# Designing a nanobody against a Bradyrhizobium GGDEF domain-containing protein

The target is a GGDEF domain-containing protein from Bradyrhizobium: MAQTQAQIEELQASADTDFLLGIPNRRGFERELHRAIAYIKRYRASGALVVLDVDRLKPINDAFGHAAGDQVLKAIVAALLAQVRASDVVGRLGGDEFALLLWNLSETDARVKAAALEEAIDRLTFVFDGRTITAGASAGVSVLDTHSEAGRALEAADSAMYVRKALRRHEANS

The starting nanobody, numbered sequentially along its chain: DVQLQASGGGSVQAGGSLRLSCVASQNIEDIVAMGWYRQVPGSQRERVALIAIGYIDYAGSVEGRFTISRDNAKNSIYLQMNNLKPEDSAVYYCRANYRGDYWGQGTQVTVSS

In silico complex, binder last:
Amino acid sequence: MAQTQAQIEELQASADTDFLLGIPNRRGFERELHRAIAYIKRYRASGALVVLDVDRLKPINDAFGHAAGDQVLKAIVAALLAQVRASDVVGRLGGDEFALLLWNLSETDARVKAAALEEAIDRLTFVFDGRTITAGASAGVSVLDTHSEAGRALEAADSAMYVRKALRRHEANS
Amino acid sequence: DVQLQASGGGSVQAGGSLRLSCVASQNIEDIVAMGWYRQVPGSQRERVALIAIGYIDYAGSVEGRFTISRDNAKNSIYLQMNNLKPEDSAVYYCRANYRGDYWGQGTQVTVSS
């Protein structure tokens, strides 16, 4: 009984965790997001969801191999963890997409934090085969309130992230 | 699972130094990020320092005074705390991100005026 329950808990944790990065994967992050929204509805708390896309990861993989890309992803996780509180959640939604669940902040503070996350990633530098490379990131924010639903919040943050990505691309070409 | 054993806390006069140690049960080369956090009663744990391969970050309040380091052979990270101030008094926790989020038991640091 106790051994079987511990085995179930371990399998659930493994299924909800990115094997490379050791943070929640999409399934694990969405579970935390559902819990957060339930808490916000019950206690009228505040929170924000940030979806973040890493720029230029594919070119790094293509030029320097997947081990280089993995190193970049690990550095990004470290930088994201440095920018958040212990109670906040950092997860990987897929390839080059990350999500953050941030507690106890206003919409204005969430947007300031999203900009800080972009800057933290923009400052990362790497040296592969003697070449200095930067990554970059684009972040979108969705404020969580008592009317939020997990799927719609993710879609809103994702949409905001894509708008930000287009603006960053336009600014780079100007 | 990762087990973390933190040590090195104690009492010291303002301006003094302490060195915290955290020993991990897993090879720390496999751990994505490790760090030190601190907590005073009634507050959330706050980041003090974070270390990963090729990346170190400090909270602004400790930058220039604290140094985080890693010794892979001893599966350990350290926090050298110099020029300690009363506001540095807290329980210090080590954290590891390795197929999950793991915390050590805290070690008390007390800095008297």

All structures and binding changes here are computed predictions, not measurements.

## 1. L50M/A52G

Problem: Does the L50M/A52G mutant gain or lose predicted affinity?

Solution: It gains, and becomes the baseline. The starting design has no reliable placement on the target. Now, in the binder's CDR2, M50 rests against L81 and A82 of a target helix, while G52 grazes target A78. Removing a methyl group at 52 may let the helix approach, but this mutant does not separate the two mutations.

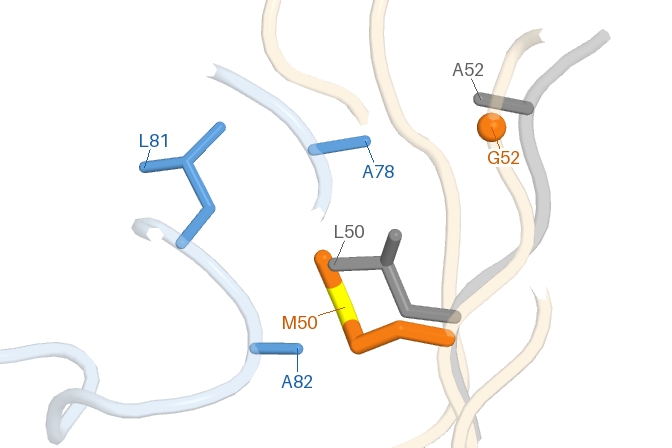
L50M/A52G near target A78, L81 and A82, with old side chains gray, new ones orange and target residues blue. The close-ups each come from a single predicted structure, whose polar contacts are dashed; only those that persist from model to model count as bonds in the text.

## 2. Y55N/N97H

Problem: Will Y55N/N97H let the binder engage the target more strongly in the model?

Solution: No, far less strongly; no dependable complex is predicted. In the baseline, binder Y55 covers target A78, A79, A82 and L124, and N97 in CDR3 meets target L81. Shrinking that nonpolar cover or putting an imidazole beside the leucine could be responsible.

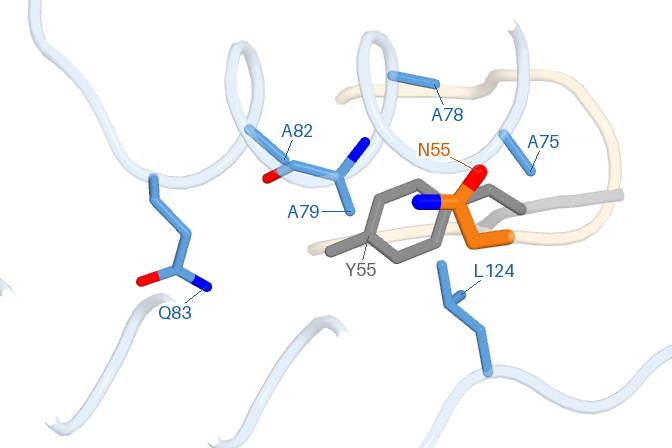
Y55N with target A78, A79, A82 and L124.

## 3. M50E/Y55S

Problem: Is M50E/Y55S predicted to bind more strongly or more weakly than the baseline?

Solution: Far more weakly, with no convincing docking. Binder M50 and Y55 both lie against nonpolar target residues, sharing A82. Burying glutamate's charge there is probably costly, and serine covers little surface, though neither can be blamed alone.

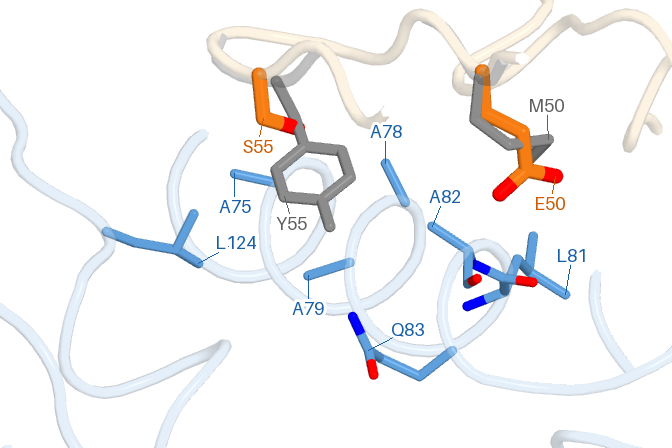
M50E/Y55S overlaid on the baseline pose, near target A78, L81, A82 and L124.

## 4. D57N

Problem: D57N would impair predicted recognition of the target. True?

Solution: Not true; recognition stays about steady, and the baseline keeps D57. Aspartate and asparagine at this CDR2 position both contact target A82, suggesting that the charge matters little.

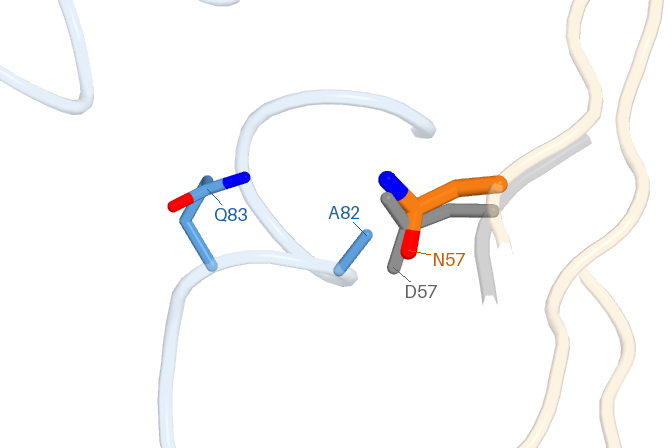
D57N beside target A82 and Q83.

## 5. G52Y/Y98H

Problem: Is the effect of G52Y/Y98H on computed affinity enhancing, neutral or detrimental?

Solution: Strongly detrimental, and the binder's placement becomes uncertain. In the baseline, binder G52 just reaches target A78, and Y98 in CDR3 skims target G22. A tyrosine ring may not fit where glycine faces the helix, although Y98H could also contribute.

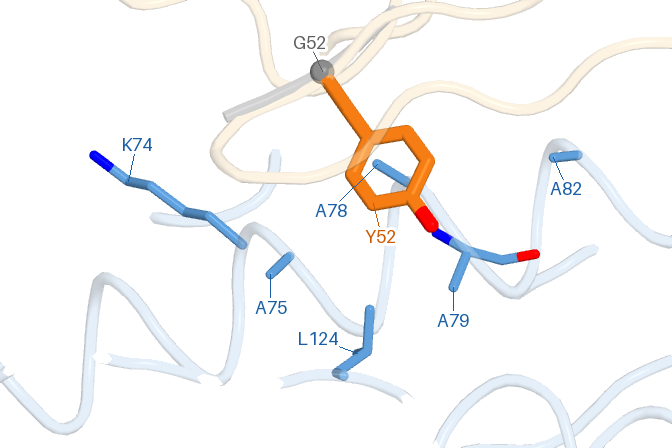
G52Y superimposed on the baseline pose, near target K74, A75 and A78.

## 6. R95N/G100L

Problem: Does R95N/G100L gain or lose modelled affinity?

Solution: It loses heavily, leaving no trustworthy complex. In the baseline's CDR3, R95 lightly touches target L81 and A86, and G100 forms a backbone-to-backbone hydrogen bond with target G22. Leucine may disfavor a loop shape that glycine allows, but its effect is entangled with the loss of arginine.

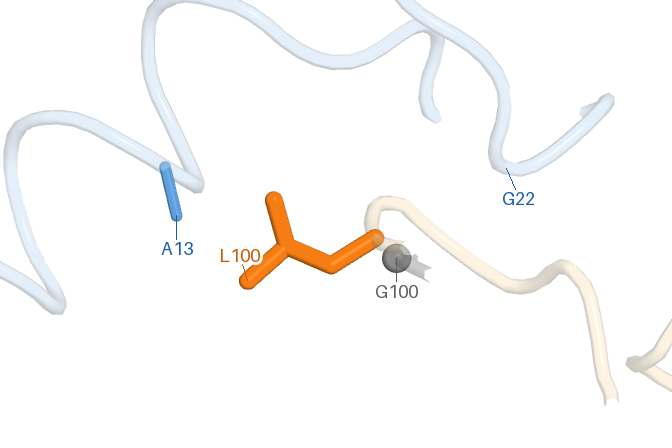
G100L with target A13 and G22.

## 7. M50L/Y55T

Problem: Is M50L/Y55T expected to make the binder engage more strongly?

Solution: Yes, more strongly, and it becomes the baseline. The restored L50 contacts target L81 and A82, just as methionine does. T55 keeps only target A78 from tyrosine's broad footprint, while binder I53 gains contact with target A75. A compact residue at 55 may let CDR2 settle differently, though either mutation could supply the gain.

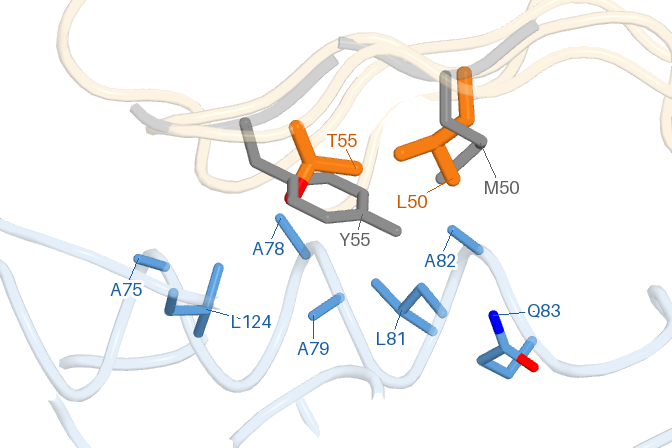
M50L/Y55T with target A75, A78, L81 and A82.

## 8. T55W

Problem: Is T55W a stronger or weaker predicted binder than the baseline?

Solution: Much weaker. Binder T55 sits against target A78, whereas the tryptophan mutant finds no reliable position. An earlier baseline accommodates tyrosine here, so the likely difficulty is the larger indole's fit, not aromatic character as such.

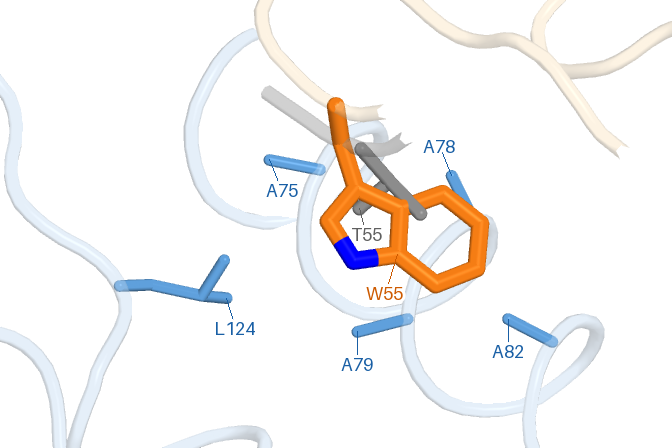
T55W overlaid on the baseline pose, near target A78, A79 and L124.

## 9. D57M/N97T

Problem: D57M/N97T would impair recognition in the model. True?

Solution: True, predicted recognition suffers. Binder M57 still meets target A82, and T97 adds target G22 to the existing L81 contact. In the binder's framework, R47 gains a hydrogen bond to the backbone of target L81, but W103 loses target A86. That loss may outweigh the additions.

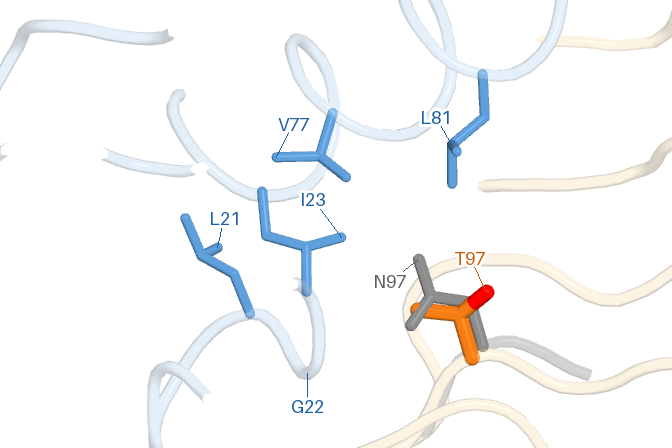
N97T among target G22, I23 and L81.

## 10. R95S

Problem: How would you classify R95S for predicted affinity: enhancing, neutral or detrimental?

Solution: Detrimental. Binder R95 only brushes target A86, and serine makes no lasting contact. Elsewhere, binder A33 loses target A78 and binder W103 loses target A86, although R47 again bonds to the backbone of target L81. The arginine may help mainly by positioning its neighbors.

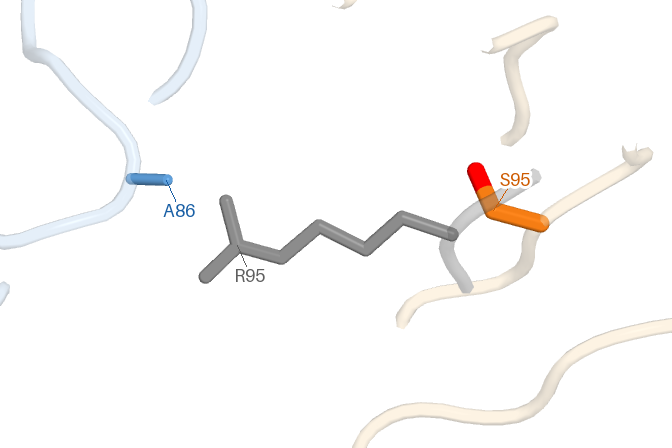
R95S near target A86.

## 11. V32I/T55F

Problem: Does V32I/T55F gain or lose computed affinity?

Solution: It loses a great deal, and no clear binding mode remains. In the baseline, V32 in CDR1 nestles among target L21, K74 and V77, while T55 touches target A78. Both replacements add hydrophobic bulk, so crowding is plausible, but we cannot tell at which site.

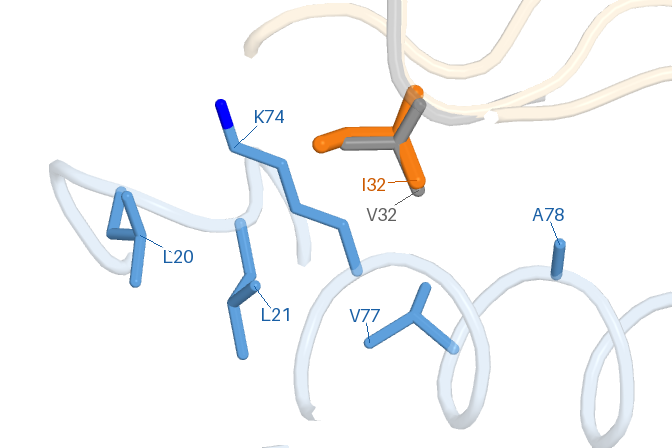
V32I among target L21, K74 and V77.

## 12. V32Q

Problem: Will V32Q strengthen the binder's predicted hold on the target?

Solution: No, it weakens it greatly, and the docking becomes unreliable. Valine suits target L21, V77 and presumably the hydrocarbon stem of K74. Glutamine is longer, and its amide probably lacks hydrogen-bond partners there.

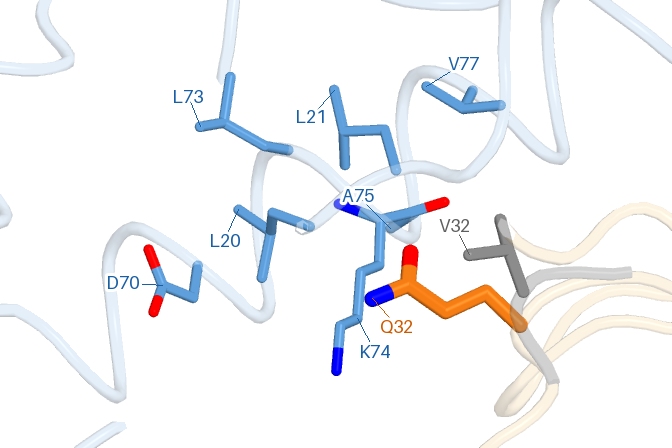
V32Q superimposed on the baseline pose, near target L21, K74 and V77.

## 13. G54T

Problem: Is G54T modelled as a stronger or weaker binder than the baseline?

Solution: Weaker. Binder position 54 trades a glancing contact with target L124 for one with A75, and neighboring I53 loses its own packing against that alanine. Glycine's flexibility may be what lets CDR2 place I53.

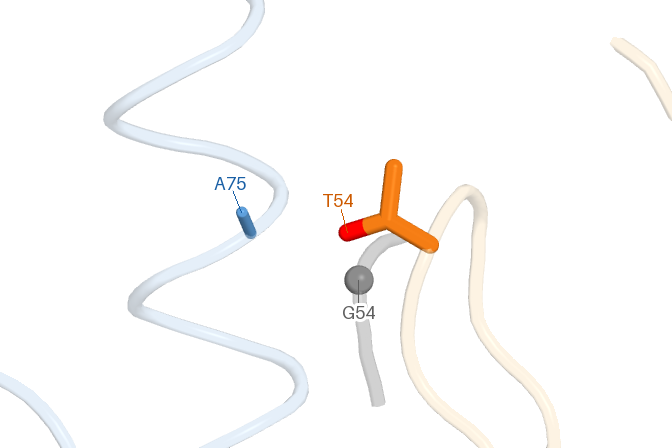
G54T beside target A75.

## 14. N97I

Problem: N97I would impair computed recognition of the target. True?

Solution: Not true; predicted recognition improves greatly, and this mutant becomes the baseline. Binder I97 keeps target L81 and adds G22. Binder L50 shifts from target A82 to A78, and G100 gives up its backbone hydrogen bond with target G22. Replacing a polar amide with hydrocarbon beside a leucine apparently more than repays that bond.

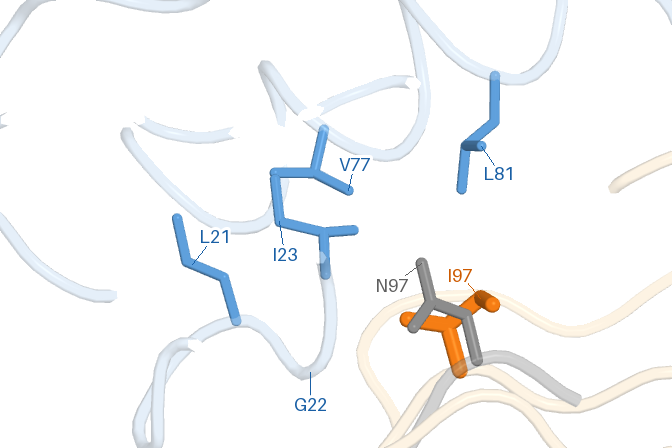
N97I among target L21, G22, V77 and L81.

## 15. D101N

Problem: Is D101N enhancing, neutral or detrimental for predicted affinity?

Solution: Detrimental. Both residues at this CDR3 position make only marginal contact with target G22, and binder G100 even recovers its hydrogen bond to that glycine. The contacts do not explain the loss.

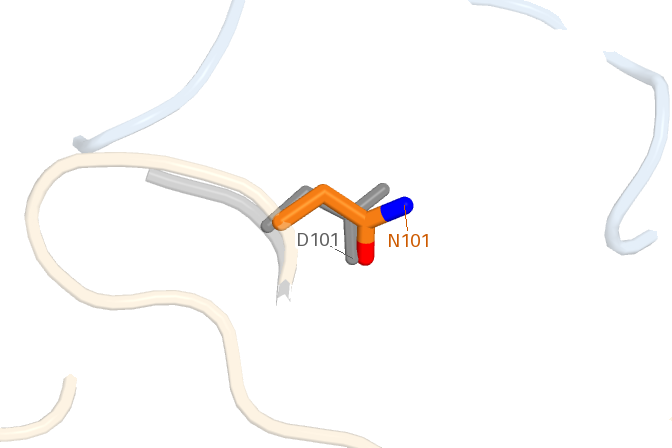
D101N, with no target residue close enough to draw.

## 16. I97K/R99G

Problem: Does I97K/R99G gain or lose expected affinity?

Solution: It loses sharply, with no credible complex predicted. In the baseline, binder I97 lies against target G22 and L81, and R99 against target F19. Lysine brings charge to a nonpolar site and glycine removes a packing side chain; either could account for the result.

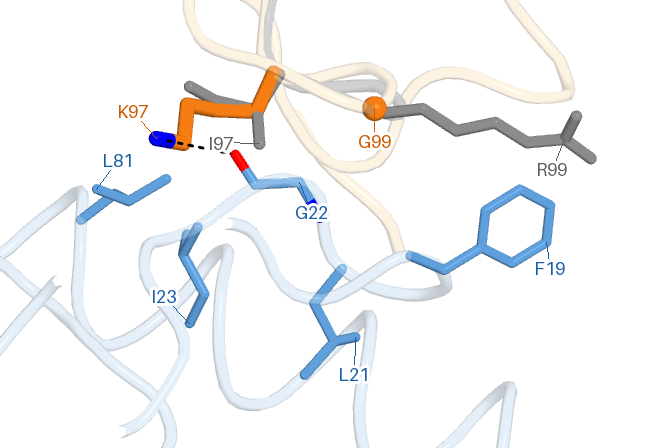
I97K/R99G overlaid on the baseline pose, near target F19, G22 and L81.

## What this target wants

The best design carries A52G/Y55T/N97I and is predicted to bind far better than the start, through a confidently modelled interface: DVQLQASGGGSVQAGGSLRLSCVASQNIEDIVAMGWYRQVPGSQRERVALIGIGTIDYAGSVEGRFTISRDNAKNSIYLQMNNLKPEDSAVYYCRAIYRGDYWGQGTQVTVSS

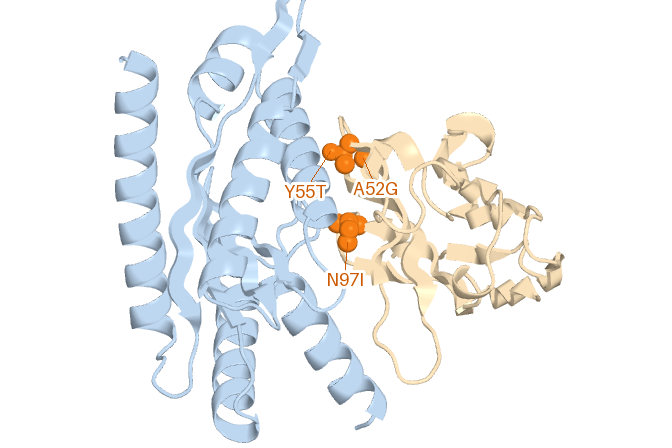
The final complex, with the target pale blue, the binder pale orange and the side chains changed by A52G/Y55T/N97I as orange spheres.

The predictions favor modestly sized nonpolar side chains against the target helix from K74 to A82 and the loop around L21 and G22. The clearest cases are binder I97 against target L81 and G22, and binder V32 among target L21, K74 and V77. In CDR2, the favored combination has L50, I53 and T55 against the helix, with glycines at 52 and 54. Position 57 accepts aspartate or asparagine.

Around this core, binder Y37 and W103 contact target A86, and binder R99 meets target F19. Binder R47 hydrogen-bonds to the backbone of target A82 and V84, and the backbone of binder Y98 bonds to that of target G22. The predictions also favor keeping binder R95 and D101, despite their scant direct contact.

They disfavor glutamine at binder position 32, threonine at 54 and tryptophan at 55. Paired mutations warn, less conclusively, against charge at 50 or 97 and bulk at 52 or 100. Overall, the model favors a snug nonpolar fit over an extra hydrogen bond.